Engineer: The target is the cation transport ATPase from Belliella baltica, possibly a single domain of it: MENTEAKTQVLQLTVEGMSCQEGCANGIDNLLKQQDGIIKSKTIFDTSSSEIHYDKSKISEKQIIALIEKRGFKTKIKEEQK

The starting antibody Fv, with heavy (HC) and light (LC) chains each numbered sequentially, is: VH: QVQLQQSRAELARPGASVKMSCKASGYIFTKSAMQWVKQRPGQALEWIGYIVPNNDETKNNQKFKDKATLTADKSSSTAYMQLSSLTSDDSAVYYCARTYKNDFYWGQGTTLTVSS VL: DIVLTQSPAILSVTPGDSVSLSCRASQSVDSYLHWYQQRSHESPRLLITYATKLQSGIPSRFSGNGSGTDFTLNINSVETEDFGMYFCQQTFTVTTTFGGGTKLEIK

This is the structural model for those sequences.
Amino acid sequence: MENTEAKTQVLQLTVEGMSCQEGCANGIDNLLKQQDGIIKSKTIFDTSSSEIHYDKSKISEKQIIALIEKRGFKTKIKEEQK
Amino acid sequence: QVQLQQSRAELARPGASVKMSCKASGYIFTKSAMQWVKQRPGQALEWIGYIVPNNDETKNNQKFKDKATLTADKSSSTAYMQLSSLTSDDSAVYYCARTYKNDFYWGQGTTLTVSS
Amino acid sequence: DIVLTQSPAILSVTPGDSVSLSCRASQSVDSYLHWYQQRSHESPRLLITYATKLQSGIPSRFSGNGSGTDFTLNINSVETEDFGMYFCQQTFTVTTTFGGGTKLEIK
């Protein structure tokens, strides 16, 4: 299987509504890994953040946000810093 | 061992405000949200809201948005709830609860009685 | 908000009976449904997490099943210490909610 890295995008979110790392933050990562098109994610309670690597040909930014917000979390897209 | 010690019972008159406390020990206070729950005598549990002590993020049940104000003091590992404009409907037991792995770990409750 | 409807409101039984308590959600909560026991003048006590997982220290006569919208708490051979209130809670959404409760009382 070839890597289609050219279609890979990174979405960086702030996430409000998480109550701990072990429940909510890890729960978001588990929710996302069940979706076709999600390559990997890391959600962190301490920084209220989620970083999501995805295949834009299979899932959109809006769909990812909708999945997270369906659970009642509030998200904002972060500006990238180098 | 996780312990949530809530402040003593309160007696208040209609129109007053009260501030009750929930002192946490046995875990890292900033690593979990603190929940608040109301229960009137013989009634169901009712979620009030939470505070995340790490960044003071709060969210209230819409029913309580003008009733309950949630705060926390990281230096004392204590969460607070202030109830304003008290009425007899506010007479209840109020619980704080720590969230861990989607489970609630409850304090012993603070009884508030509002009477004229 | 997700509404949890518990039935029956009151369940009158004799010790030794086996009973089932129902909790129905207004929309799917997957398996994020938890069961609590509350005796008079006590804080809620967690019995079952994630619909089916029995908590440490809870007698094996308690069990839970269900997923999505329909959930059941089972008590096999009710004992005298089991009388009291039983609540379900969903944590599928940030705005957690509780059922109205079932009172388990002696017949």

Analyst: All structures and binding changes here are computed, and none is confirmed by measurement.

Engineer: HC Thr30 grazes target Phe45, and LC Tyr32 rests on target Arg71. With HC T30V and LC Y32Q, would predicted binding get stronger?

Analyst: No, it would weaken sharply, leaving no reliable pose. Losing the ring against Arg71 may contribute, but either replacement could be responsible.

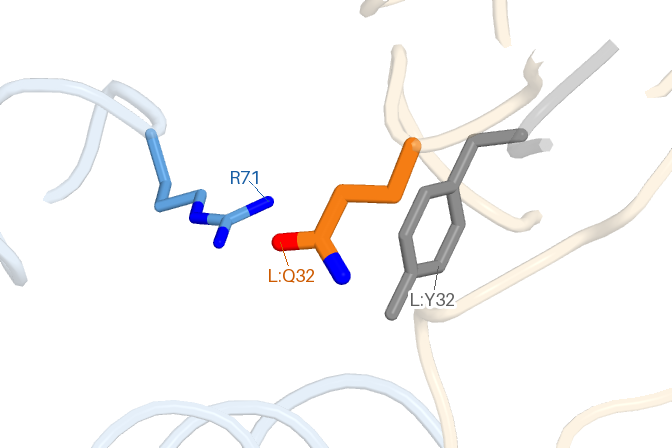
LC Y32Q beside target Arg71, with the old side chain gray, the new one orange and the target blue. The close-ups each come from a single predicted structure, whose polar contacts are dashed; the text follows the consensus of the predictions, so the two can differ.

Engineer: HC Thr99 lies against target Ser19. What's the predicted effect of HC T99I with LC Y32L, again beside Arg71?

Analyst: Strongly negative. The complex has no trustworthy arrangement. Both replacements remove a hydroxyl, and their effects can't be separated.

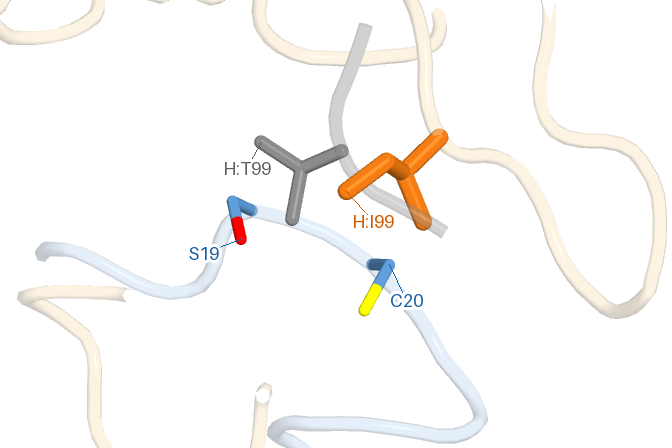
HC T99I with target Ser19 and Cys20.

Engineer: HC Glu57 presses against the like-charged target Glu16 and hydrogen-bonds to target Gly17's backbone. Statement: HC E57S with LC Y32F would impair recognition. True?

Analyst: True, predicted recognition suffers badly, and the pose is uncertain. Serine removes a repulsion but may be too short to keep those contacts, while phenylalanine lacks tyrosine's hydroxyl.

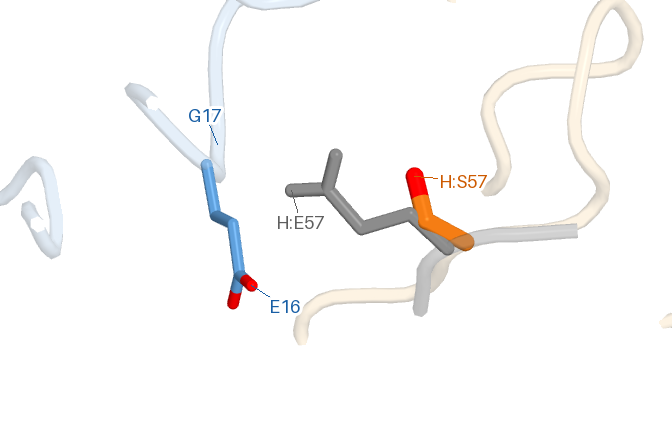
HC E57S with target Glu16 and Gly17.

Engineer: HC Tyr50 brushes target Gly17, and HC Asn55 brushes target Ser48. Do HC Y50R and N55F weaken or strengthen binding?

Analyst: They weaken it greatly in the prediction, with no dependable pose. Such faint original contacts don't explain the loss.

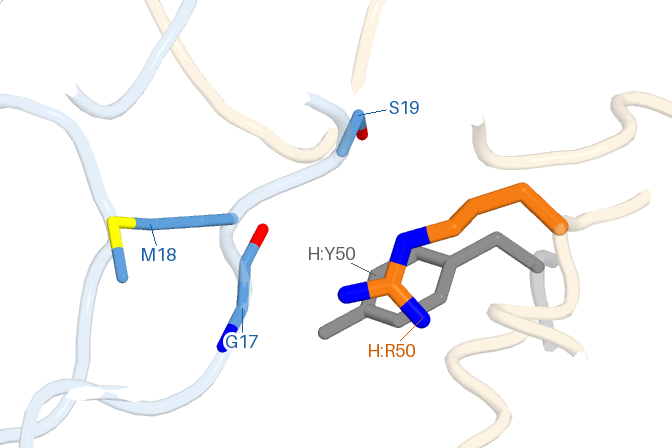
HC Y50R with target Gly17, Met18 and Ser19.

Engineer: HC Glu57 still faces target Glu16, and LC Thr93 leans on target Arg71. Good or bad for binding: HC E57Y with LC T93R?

Analyst: Good, as modelled, and this mutant becomes the parent. HC Tyr57 covers target Glu16 and Gly17, giving up the hydrogen bond but ending the repulsion. LC Arg93 stays against Arg71 and hydrogen-bonds to target Lys70's backbone. LC Phe92 also reaches Lys70, while LC Val94 leaves Gly17. Charge relief and the new bond may both help.

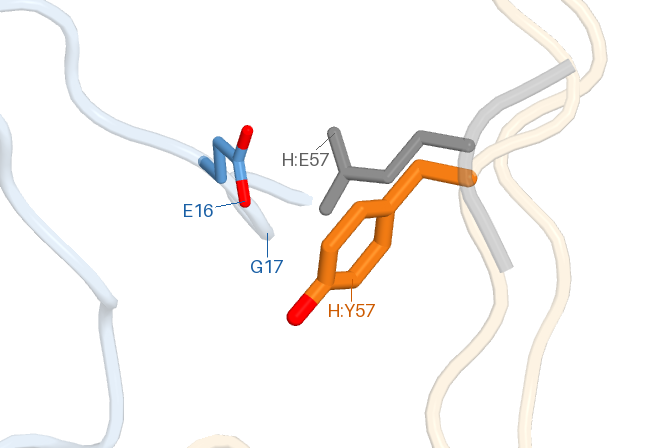
HC E57Y with target Glu16 and Gly17.

Engineer: HC Ser32 skims target Ser19, Cys20 and Phe45, and LC Tyr32 still meets Arg71. Would HC S32T with LC Y32W strengthen predicted binding?

Analyst: No, it would weaken. HC Thr32 settles against Cys20 and LC Trp32 keeps the Arg71 contact, but HC Tyr50 loses its packing against target Gly17. The added bulk may shift the fit.

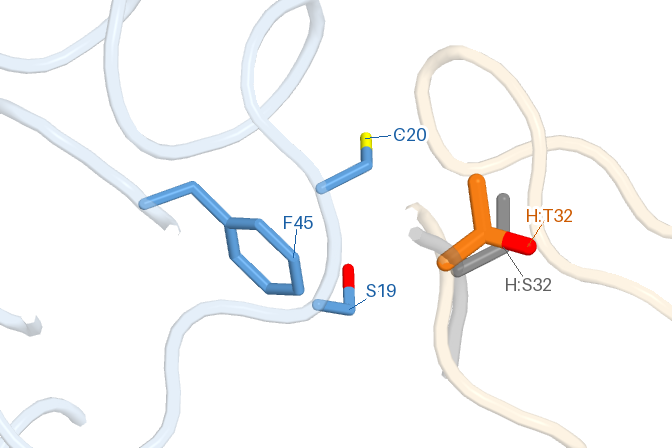
HC S32T with target Ser19, Cys20 and Phe45.

Engineer: LC Thr91 only grazes target Arg71. What's the predicted effect of LC T91I with HC S32N, at that same lightly touching serine?

Analyst: Positive, so both carry forward. The new side chains touch the same residues just as lightly, but HC Asn102 now meets target Gly23. The benefit may be indirect, through loop positioning.

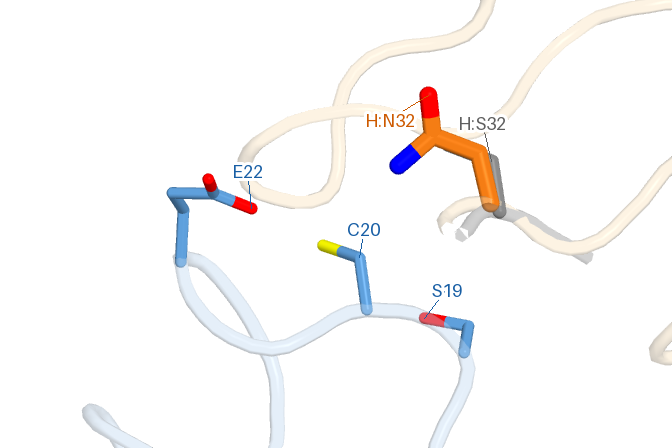
HC S32N with target Ser19, Cys20 and Glu22.

Engineer: HC Asp103 has no lasting target contact, and LC Tyr32 lies on target Arg71. Statement: HC D103I with LC Y32H would impair recognition. True?

Analyst: Not true; predicted recognition improves, making this the parent. HC Ile103 has no lasting contact either, and LC His32 only skims Arg71. LC Asp30 gains a salt bridge to Arg71, while LC Phe92 loses its backbone hydrogen bond there. The bridge plausibly outweighs that loss, though neither replacement is tested alone.

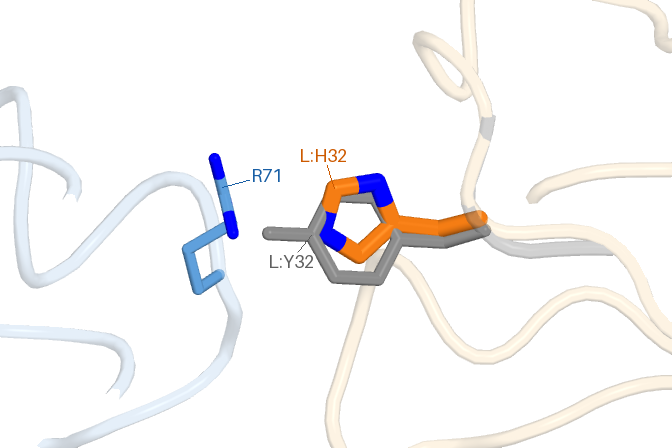
LC Y32H with target Arg71.

Engineer: HC Lys31 forms a salt bridge with target Asp46. HC Tyr50 now rests on target Gly17 and hydrogen-bonds to its backbone. Do HC K31Y and Y50E weaken or strengthen binding?

Analyst: Predicted binding weakens drastically, and no credible pose emerges. Tyrosine cannot form that salt bridge, and glutamate brings negative charge toward an acidic neighbourhood. Either could matter.

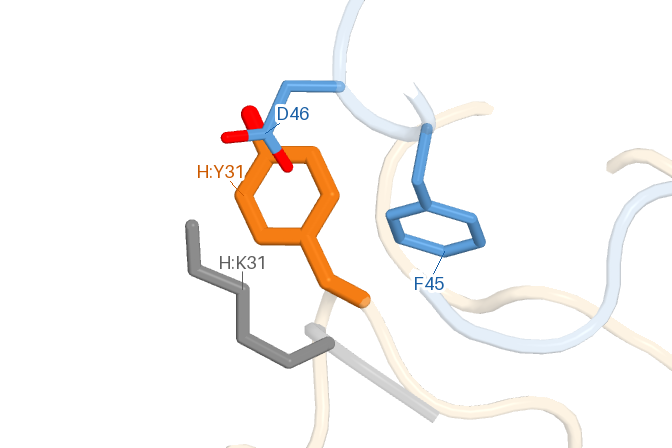
HC K31Y overlaid on the parent's pose, with target Phe45 and Asp46.

Engineer: HC Thr99 contacts target Ser19, and LC Arg93 holds target Lys70's backbone while touching Arg71. Good or bad: HC T99I with LC R93Y?

Analyst: Bad for predicted binding. HC Ile99 merely brushes target Ser19 and Cys20. LC Tyr93 lies against Lys70 and Arg71 without the hydrogen bond. The LC Asp30 bridge goes too, as does packing by HC Tyr50 on Gly17 and LC Phe92 on Lys70. Hydrophobic bulk seems a poor substitute for these polar side chains.

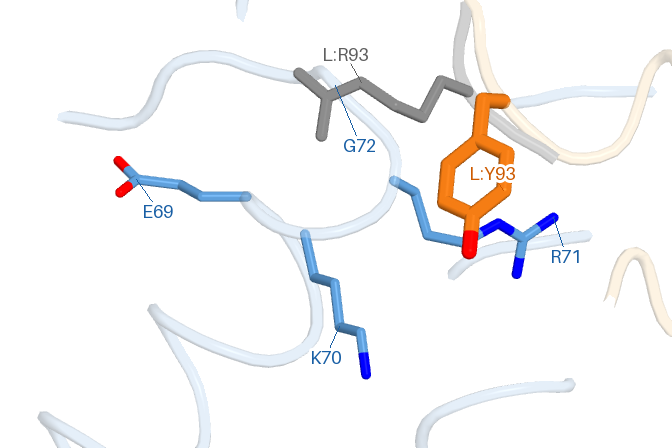
LC R93Y with target Glu69, Lys70, Arg71 and Gly72.

Engineer: HC Asn32 lightly touches target Ser19, Cys20 and Phe45, and HC Asn102 meets target Gly23. Would HC N32Y with N102K strengthen predicted binding?

Analyst: No, it would fall steeply. HC Tyr32 contacts target Cys20 and Glu22, hydrogen-bonding to the latter. HC Lys102 contacts target Gly23 and Cys24 but sits near the positive Arg71. Repulsion or crowding may outweigh the extra contacts.

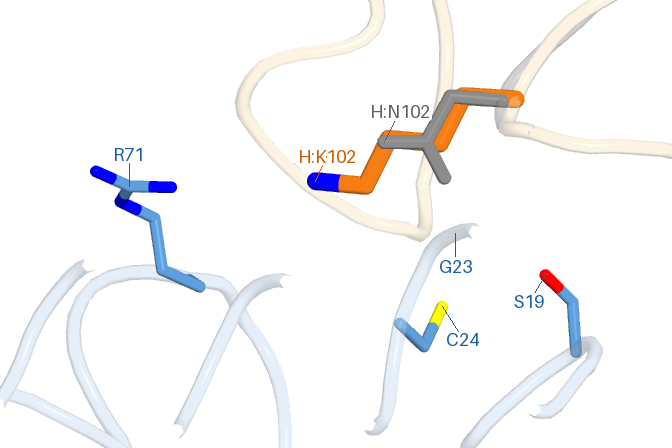
HC N102K with target Ser19, Gly23, Cys24 and Arg71.

Engineer: HC Lys101 lies along target Glu22. What's the predicted effect of HC K101R with N32D, again near target Ser19 and Cys20?

Analyst: Very negative. HC Arg101 keeps the Glu22 contact, and HC Asp32 only grazes Ser19 and Cys20. However, HC Asn54 loses its hydrogen bond to target Asp46's backbone, and HC Thr99 slips off Ser19. The added negative charge or the larger arginine may displace the loops.

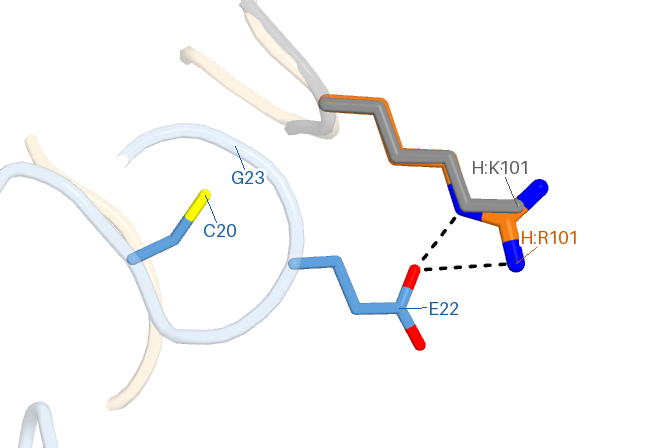
HC K101R with target Cys20, Glu22 and Gly23.

Engineer: HC Tyr57 covers target Glu16 and Gly17, and HC Lys101 meets Glu22. Statement: HC Y57E with K101G would impair recognition. True?

Analyst: True, severely so in the prediction, with no reliable pose. The pair probably restores repulsion at Glu16 while removing a favorable positive charge beside Glu22.

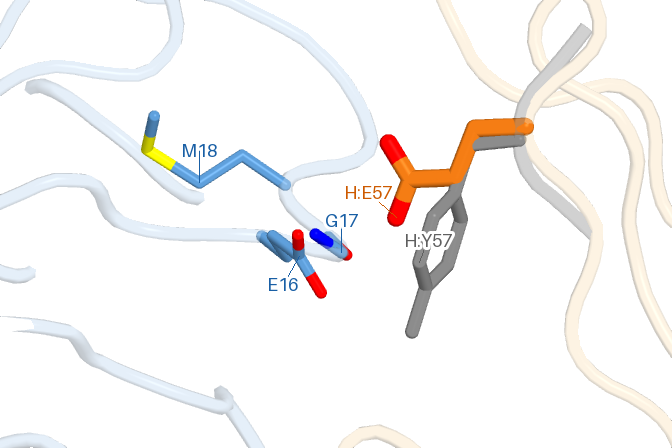
HC Y57E overlaid on the parent's pose, with target Glu16, Gly17 and Met18.

Engineer: LC Phe92 rests on target Lys70 and Arg71. Does LC F92G with HC K101S, opposite target Glu22, weaken or strengthen binding?

Analyst: It weakens modelled binding substantially. HC Ser101 just brushes target Cys20, Glu22 and Gly23, LC Gly92 hardly reaches Arg71, and the LC Asp30 bridge disappears. Both side chains seem too small to keep the packing.

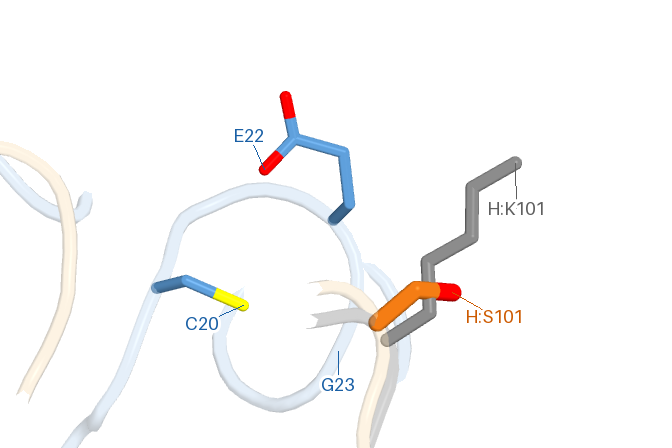
HC K101S with target Cys20, Glu22 and Gly23.

Engineer: HC Asn55 skims target Ser48, and HC Tyr57 lies over target Glu16 and Gly17. Good or bad: HC N55S with Y57E?

Analyst: Very bad, by prediction, and the pose is again uncertain. Glutamate beside Glu16 is a suspect, but the starting design docks with it, so losing HC Asn55 may matter too.

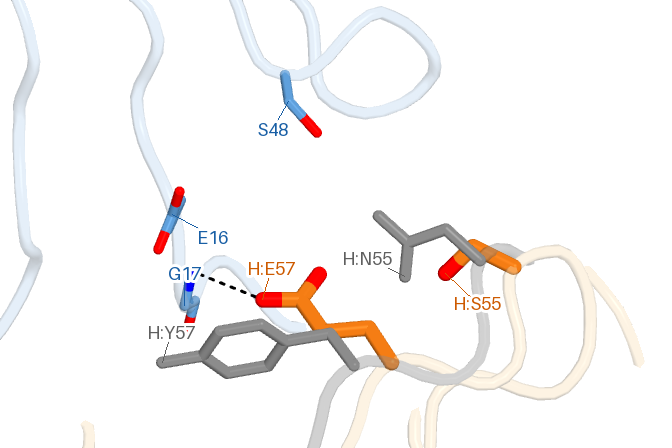
HC Y57E and N55S with target Glu16, Gly17 and Ser48.

Engineer: LC Arg93 bonds to target Lys70's backbone. LC Val94 pairs backbones with target Arg71 and contacts target Gly72 and Phe73. Would LC R93L with V94S strengthen predicted binding?

Analyst: No, it would drop sharply. LC Leu93 touches Arg71 but loses the Lys70 bond, and LC Phe92 leaves Lys70 too. LC Ser94 keeps the backbone pairing and Phe73 contact, adding a hydrogen bond to Gly72's backbone, while HC Lys31 gains packing on target Asp46. These gains apparently cannot offset losing the Lys70 contacts and valine's hydrophobic bulk.

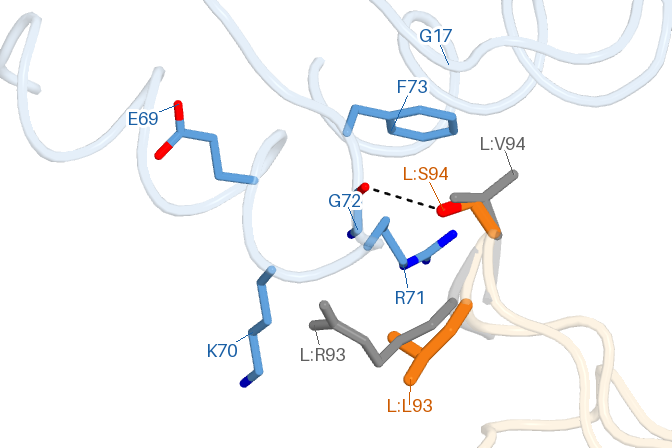
LC V94S and R93L with target Gly17, Glu69, Lys70, Arg71, Gly72 and Phe73.

Engineer: Which design is best overall?

Analyst: The parent carrying HC S32N, E57Y and D103I with LC Y32H, T91I and T93R. It is predicted to bind far better than the start, with a confidently modelled interface: VH: QVQLQQSRAELARPGASVKMSCKASGYIFTKNAMQWVKQRPGQALEWIGYIVPNNDYTKNNQKFKDKATLTADKSSSTAYMQLSSLTSDDSAVYYCARTYKNIFYWGQGTTLTVSS VL: DIVLTQSPAILSVTPGDSVSLSCRASQSVDSHLHWYQQRSHESPRLLITYATKLQSGIPSRFSGNGSGTDFTLNINSVETEDFGMYFCQQIFRVTTTFGGGTKLEIK

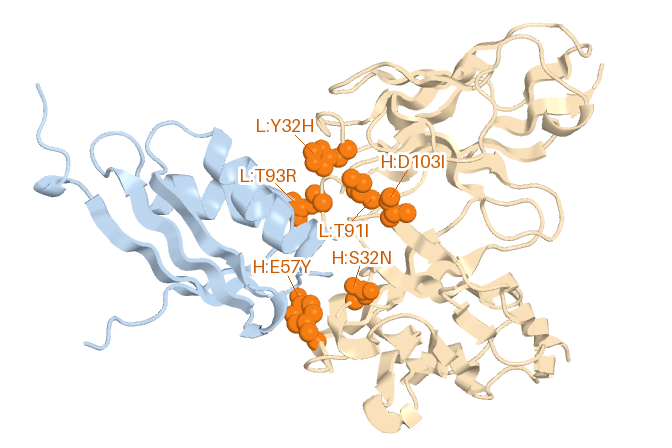
The final complex, with the target pale blue, the binder pale orange and side chains differing from the start as orange spheres.

Engineer: What does this target want from a binder?

Analyst: Around target Lys70 to Phe73, the predictions favor LC Asp30 for the Arg71 salt bridge, an aromatic LC Phe92, a hydrogen-bonding LC Arg93 and a hydrophobic LC Val94, with histidine at LC 32.

Along target Glu16 to Gly23, they favor tyrosines at HC 50, 57 and 100, backbone pairing from HC Ala33, small polar residues at HC 32, 99 and 102, and lysine at HC 101. HC Val52 covers target Phe45, while HC Lys31 and Asn54 hold target Asp46.

Since replacements come in pairs, individual preferences remain inferences. The predictions disfavor acids at HC 32, 50 and 57, lysine at HC 102 near Arg71, shrinking HC Lys101 or LC Phe92, and trading the backbone hydrogen bond from LC Arg93 for packing alone.